Student: The target is outer membrane protein assembly factor BamE, from the FCB group.

Target sequence: MRLELPLCLIFLFFAACGREEAPQLDVHQILDKSGDAVKARLGEPEIDFTRSEKVTTLQWRNIDGDSTWVYIDLIYDNASYVTYTFKKMDPFDMAEALRRVGLTLPEEEPERTWENGSMRWQPFDPYHRLVVNPVTKAVTISLDFDEVSERETTEE

Starting minibinder sequence: MSKKKPVTITVEIDEEEKTLDVYLLQLDENEIVLRFSSGDIEVQLLASLTEDGDLDVSGSNGFDKDQIEYLVEQALEAFEEAEAEQ

Every structure and binding verdict here is predicted from a modelled interface, not measured.

What happens if we mutate the binder's leucine 25 to tyrosine, leucine 27 to proline, arginine 35 to asparagine and glycine 39 to proline?

Tutor: The modelled interface deteriorates sharply. In the parent sequence, our best design so far, Leu25 and Leu27 on strand 2 cover the target's Phe145, Val148, Ile75 and Tyr76. Arg35 on strand 3 also meets target Phe145, while the loop backbone at Gly39 hydrogen-bonds to target Ser118 and Asn133. The mutant has no reliable pose. Prolines could distort both strand and loop, but no single mutation can be blamed.

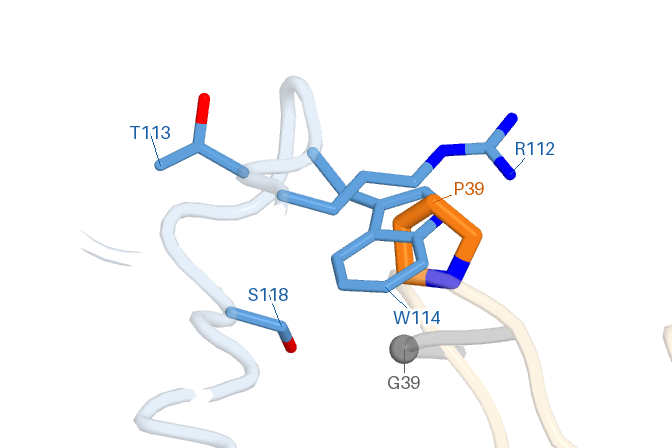
Glycine 39 to proline, overlaid on the parent pose near target Trp114 and Ser118, with the old residue gray, the new one orange and the target's residues blue. Here and below, any dashes link polar atoms that lie close in one sampled model; the discussion ignores those that don't recur across predictions.

Student: What about lysine 3 to glutamate with leucine 25 to tyrosine?

Tutor: That pair is predicted to be very damaging, and the binder's placement becomes uncertain. Lys3, in the opening loop, forms salt bridges with target Asp144 and Asp146, which glutamate would plausibly repel. Tyrosine may also fit poorly against target Phe145 and Val148.

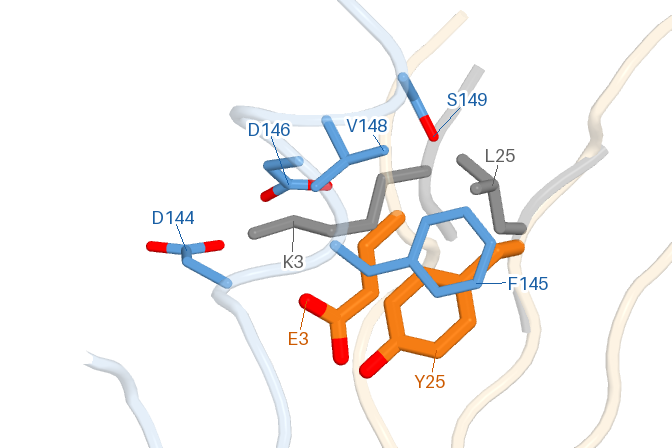
Leucine 25 to tyrosine and lysine 3 to glutamate, beside target Asp144, Phe145, Asp146 and Val148.

Student: And leucine 27 to phenylalanine alone?

Tutor: It is predicted to weaken binding greatly. Leu27 rests against target Ile75 and Tyr76. No dependable pose shows what the ring does, but I infer that this spot needs the right shape as well as a nonpolar side chain.

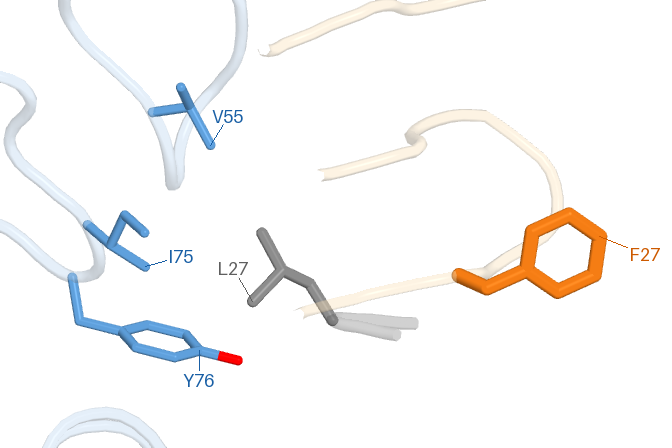
Leucine 27 to phenylalanine, overlaid on the parent pose near target Val55, Ile75 and Tyr76.

Student: Suppose we combine arginine 35 to phenylalanine, glutamine 44 to leucine, leucine 46 to phenylalanine and serine 58 to threonine.

Tutor: The modelled interface deteriorates. Position 35 trades contacts with target Leu143 and Phe145 for packing against Tyr81 and Arg129. On strand 4, Leu44 loses glutamine's hydrogen bond to target Asp73, and Phe46 now touches that acid too. Thr58 on strand 5 gains a hydrogen bond to target Arg51. Surrounding a carboxylate with nonpolar groups may be the cost, though the mutations are not separated.

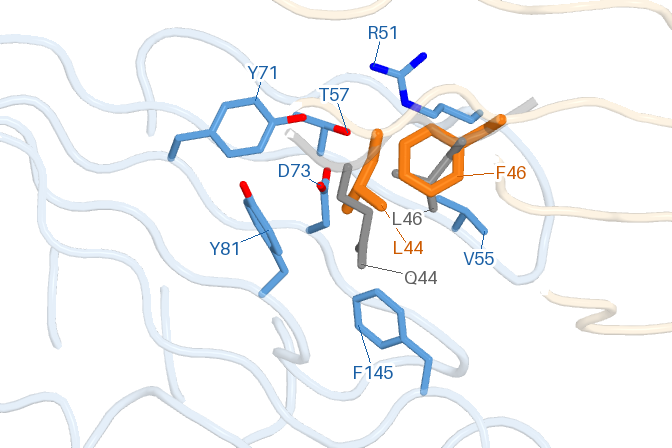
Glutamine 44 to leucine and leucine 46 to phenylalanine, among target Arg51, Val55, Asp73 and Tyr81.

Student: How about aspartate 28 to tyrosine, valine 33 to leucine, leucine 46 to aspartate and glycine 59 to glutamate?

Tutor: Together they are predicted to be severely damaging, leaving no trustworthy pose. Tyrosine cannot keep Asp28's salt bridge to target Lys54, and aspartate is a poor substitute for Leu46 against target Val55. The larger residues at 33 and 59 might also crowd the target, around Ile75 and Arg51 respectively.

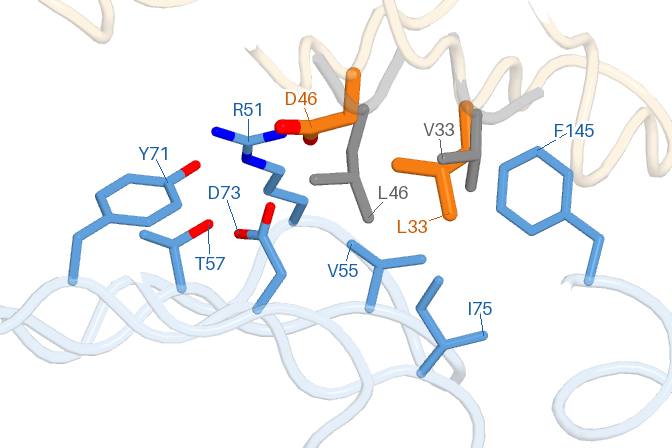
Leucine 46 to aspartate and valine 33 to leucine, overlaid on the parent pose near target Arg51, Val55, Ile75 and Phe145.

Student: What comes of tyrosine 23 to arginine, leucine 25 to histidine, valine 33 to methionine and arginine 35 to phenylalanine?

Tutor: Predicted binding weakens greatly, and the mutant cannot be placed with confidence. All four original side chains touch target Phe145, so replacing them together probably dismantles the surface that holds this ring.

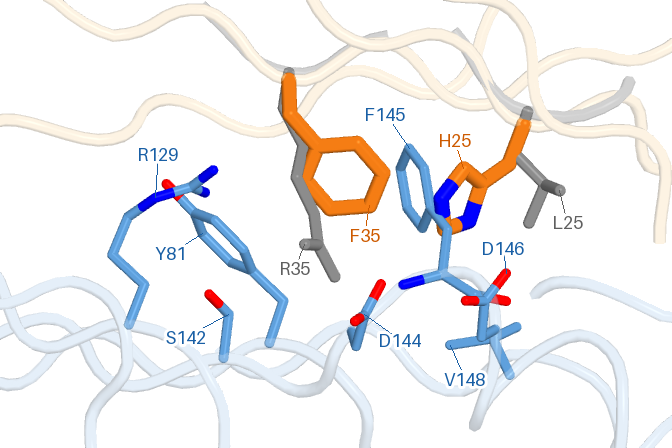
Arginine 35 to phenylalanine and leucine 25 to histidine, overlaid on the parent pose near target Tyr81, Arg129, Phe145 and Val148.

Student: And leucine 25 to isoleucine with aspartate 40 to lysine?

Tutor: The modelled interface deteriorates badly, with no settled pose. Isoleucine branches closer to the backbone, which could spoil the fit against target Phe145 and Val148. Lysine reverses the charge of a loop residue that hydrogen-bonds to target Asn116. Either could be responsible.

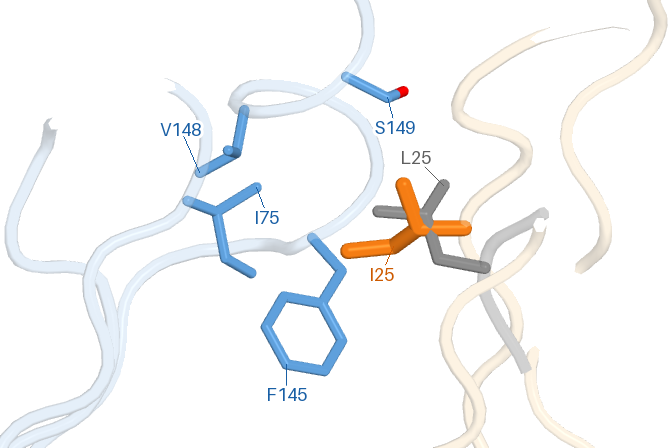
Leucine 25 to isoleucine, beside target Ile75, Phe145, Val148 and Ser149.

Student: What does glycine 39 to serine do?

Tutor: It is predicted to be tolerated, with no real change. Serine keeps the backbone hydrogen bonds to target Ser118 and Asn133, adds one to Asn116 and touches Trp114. Elsewhere, binder Gln44 loses a backbone hydrogen bond to target Tyr81. The loop apparently has room for a small side chain, but the parent sequence keeps glycine.

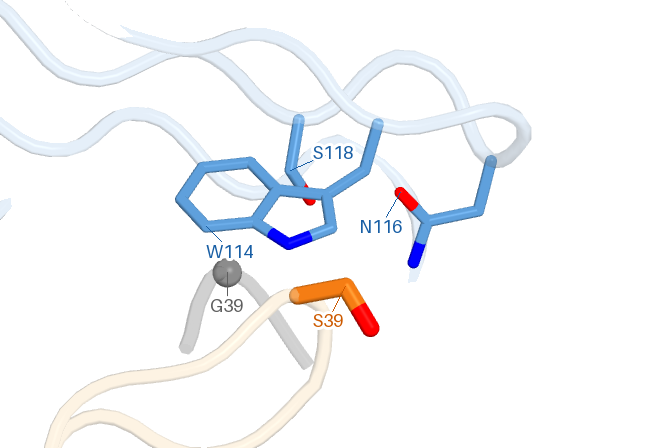
Glycine 39 to serine, beside target Trp114, Asn116 and Ser118.

Student: And its neighbour, aspartate 40 to phenylalanine?

Tutor: The modelled interface improves. Aspartate hydrogen-bonds to target Asn116, whereas phenylalanine lies against both Asn116 and Trp114. Covering the tryptophan with another aromatic ring plausibly outweighs the lost polar contacts, which include binder Glu42's salt bridge to target Arg129. This mutant becomes the parent sequence.

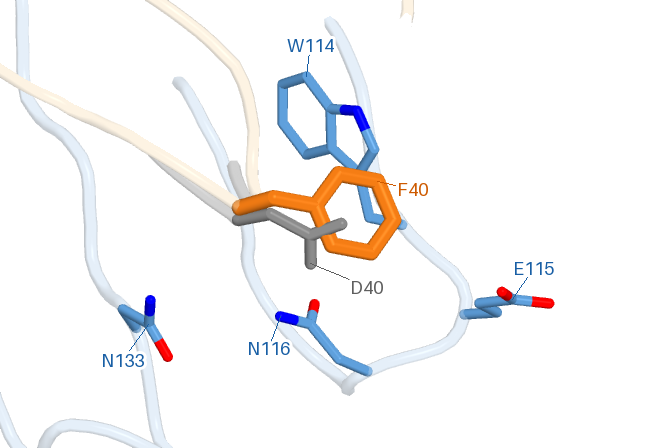
Aspartate 40 to phenylalanine, beside target Trp114, Glu115, Asn116 and Asn133.

Student: How does leucine 25 to tyrosine fare by itself?

Tutor: It is predicted to be highly damaging. Leucine touches target Phe145 and Val148, but tyrosine keeps only Phe145, and the binder's Lys3 and Tyr23 lose their hold on that ring. The bulkier side chain seems to disturb the packing around it.

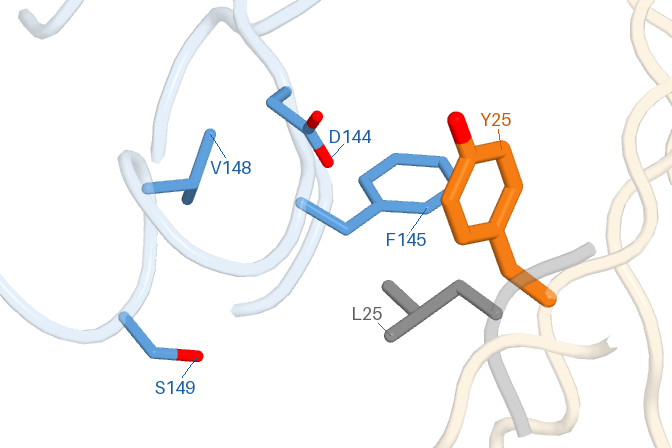
Leucine 25 to tyrosine, beside target Asp144, Phe145, Val148 and Ser149.

Student: What about lysine 4 to arginine with arginine 35 to asparagine?

Tutor: This pair is predicted to strengthen binding, and both mutations enter the parent sequence. Arg35 hydrogen-bonds to the backbone of target Leu143 but puts a positive charge near target Arg129. Neutral Asn35 hydrogen-bonds to that arginine and still touches target Phe145. Position 4 makes no lasting contact either way, so relief of repulsion is a likely explanation, although no mutant isolates it.

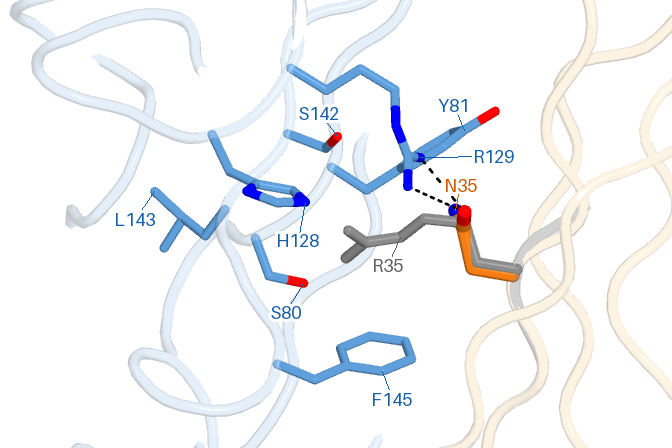
Arginine 35 to asparagine, among target Tyr81, Arg129, Leu143 and Phe145.

Student: Then what of asparagine 35 to glutamine with glutamine 44 to phenylalanine?

Tutor: The modelled interface deteriorates steeply. Gln35 retains the hydrogen bond to target Arg129, but Phe44 sits against target Asp73 without glutamine's hydrogen bond. Binder Leu27 and Val33 also lose contact with target Tyr76 and Ile75 respectively. An unsatisfied acid and added bulk may both contribute.

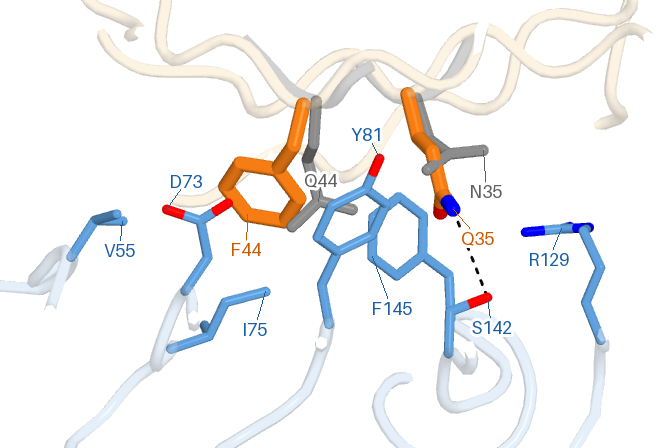
Glutamine 44 to phenylalanine and asparagine 35 to glutamine, among target Asp73, Ile75, Tyr81 and Arg129.

Student: What happens with aspartate 28 to glutamate?

Tutor: It is predicted to weaken binding greatly. Asp28 on strand 2 pairs with target Lys54, and the mutant has no credible pose. Since the charge is unchanged, side-chain length may matter, but the contacts do not explain so large an effect.

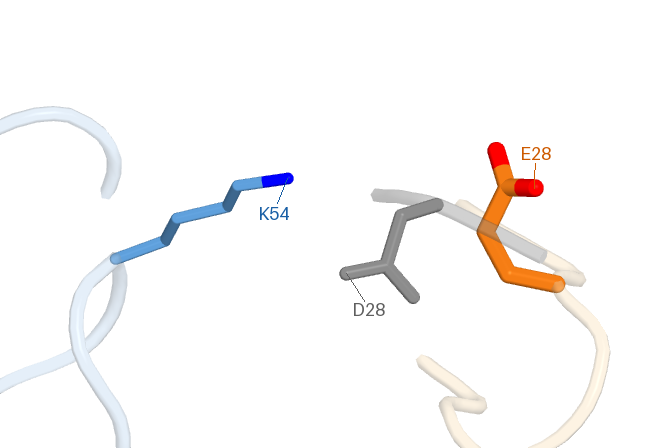
Aspartate 28 to glutamate, overlaid on the parent pose beside target Lys54.

Student: And aspartate 21 to alanine, aspartate 28 to glutamate, asparagine 35 to aspartate and phenylalanine 40 to tyrosine?

Tutor: The combination is predicted to be very damaging, with the binder's position unresolved. Alanine cannot form Asp21's salt bridge to target Arg120, and Glu28 is already costly alone. We therefore learn little about Asp35 near target Arg129 or Tyr40 near target Trp114.

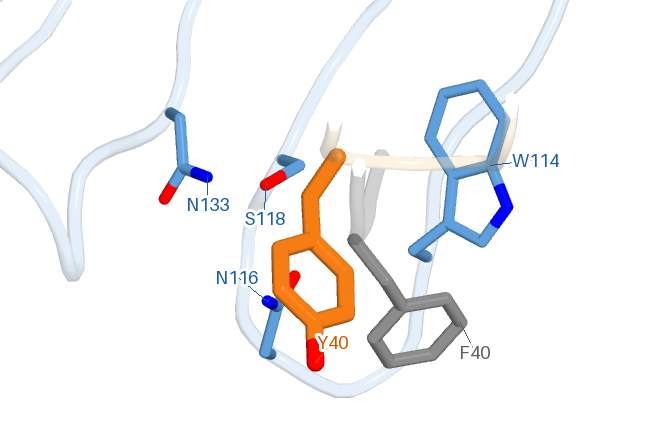
Phenylalanine 40 to tyrosine, beside target Trp114, Asn116, Ser118 and Asn133.

Student: How about methionine 1 to tyrosine with serine 38 to phenylalanine?

Tutor: The modelled interface deteriorates severely, and the binder sits differently. In the parent sequence, these loop residues touch target Glu152 and Trp114 respectively. Now Tyr1 only grazes target Val135, and Phe38 has no consistent partner. Which mutation drives the shift is unclear.

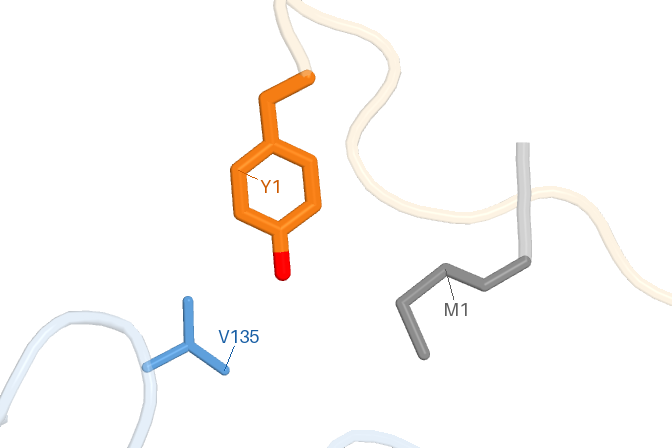
Methionine 1 to tyrosine near target Val135, with the parent binder overlaid on the new pose.

Student: What does glutamine 44 to asparagine do?

Tutor: It is predicted to be tolerated, leaving binding about the same. The shorter amide no longer reaches target Phe145, but still hydrogen-bonds to Asp73 and touches Tyr81, which may be what matters here. The parent sequence stays unchanged.

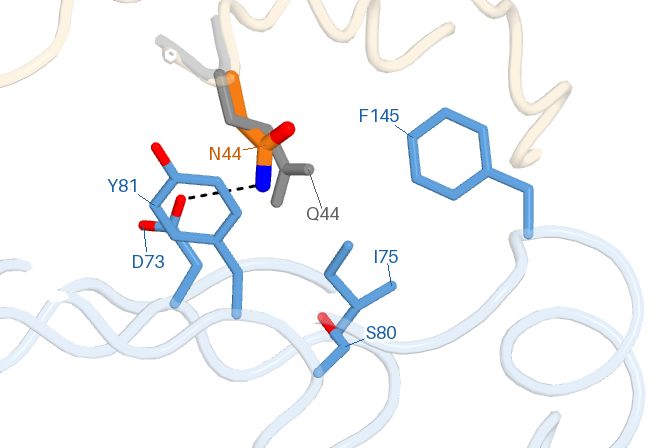
Glutamine 44 to asparagine, among target Asp73, Ile75, Tyr81 and Phe145.

Student: And leucine 25 to tyrosine in the current parent sequence?

Tutor: Again, predicted binding weakens sharply. Leucine here contacts target Ile75, Phe145 and Val148, while tyrosine meets only Phe145. Binder Leu27 and Val33 also come away from target Tyr76 and Ile75, suggesting once more that the ring is too large for this cluster.

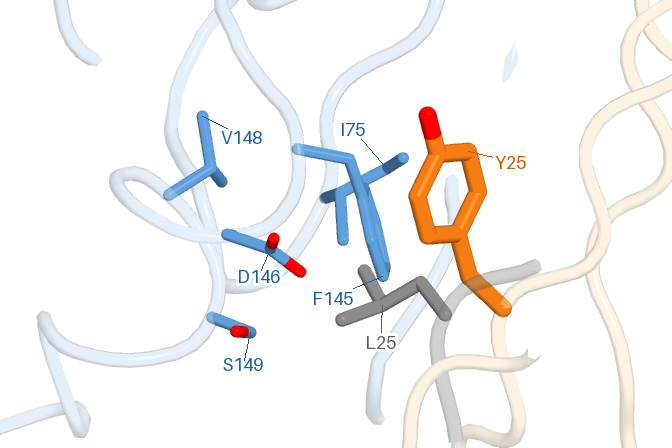
Leucine 25 to tyrosine, beside target Ile75, Phe145, Asp146 and Val148.

Student: What about lysine 3 to asparagine, lysine 18 to glutamine, glutamine 44 to asparagine and serine 60 to proline?

Tutor: These are predicted to be advantageous together, and all four are kept. Loop residue Ser60 only brushes target Arg51 and Tyr71, whereas Pro60 settles against Tyr71. Asn44 preserves the hydrogen bond to target Asp73, Asn3 gives up the salt bridge to target Asp146, and position 18 has no stable contact before or after. Proline may help by packing and by stiffening the loop, but its contribution is not isolated.

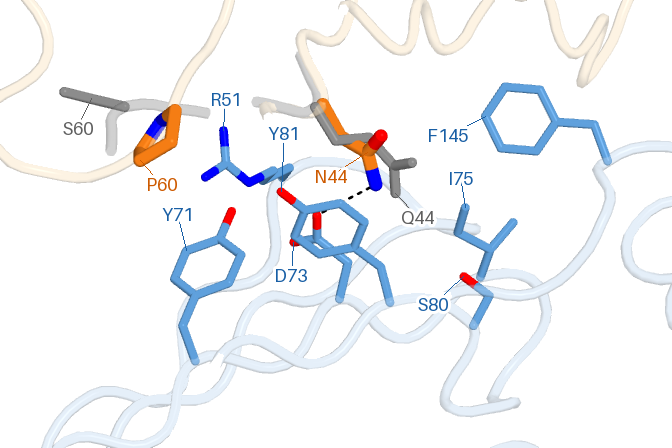
Glutamine 44 to asparagine and serine 60 to proline, among target Arg51, Tyr71, Asp73 and Tyr81.

Student: Which design is best overall?

Tutor: That latest mutant, with this sequence: MSNRKPVTITVEIDEEEQTLDVYLLQLDENEIVLNFSSGFIEVNLLASLTEDGDLDVSGPNGFDKDQIEYLVEQALEAFEEAEAEQ

Its interface is confidently modelled and greatly improved over the start. It carries lysine 3 to asparagine, lysine 4 to arginine, lysine 18 to glutamine, arginine 35 to asparagine, aspartate 40 to phenylalanine, glutamine 44 to asparagine and serine 60 to proline.

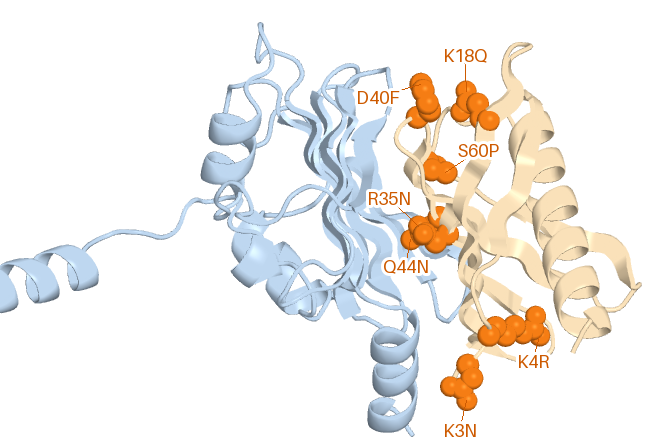
The whole final complex, with the target pale blue, the binder pale orange and side chains that differ from the start as orange spheres.

Student: So what does this target want from a binder?

Tutor: The predictions favor a closely fitted nonpolar patch, with the binder's Tyr23, Leu25, Leu27 and Val33 covering the target's Ile75, Tyr76, Phe145 and Val148. They also favor phenylalanine at 40 against target Trp114, the only gain traced to a single mutation, next to a small residue at 39 whose backbone bonds to target Ser118 and Asn133.

Around these, the best model uses neutral amides, Asn35 facing target Arg129 and Asn44 facing target Asp73, where glutamine serves about as well. The binder's Asp21, Asp28 and Glu42 pair with target Arg120, Lys54 and Arg129 respectively. The backbone of strand 4 hydrogen-bonds to target Tyr81, and Pro60 rests on target Tyr71.

The predictions argue most clearly against tyrosine at 25, phenylalanine at 27 and glutamate at 28. Less certainly, because the evidence comes from combined mutations, they disfavor a nonpolar residue at 44 beside target Asp73 and a positive charge at 35 beside target Arg129.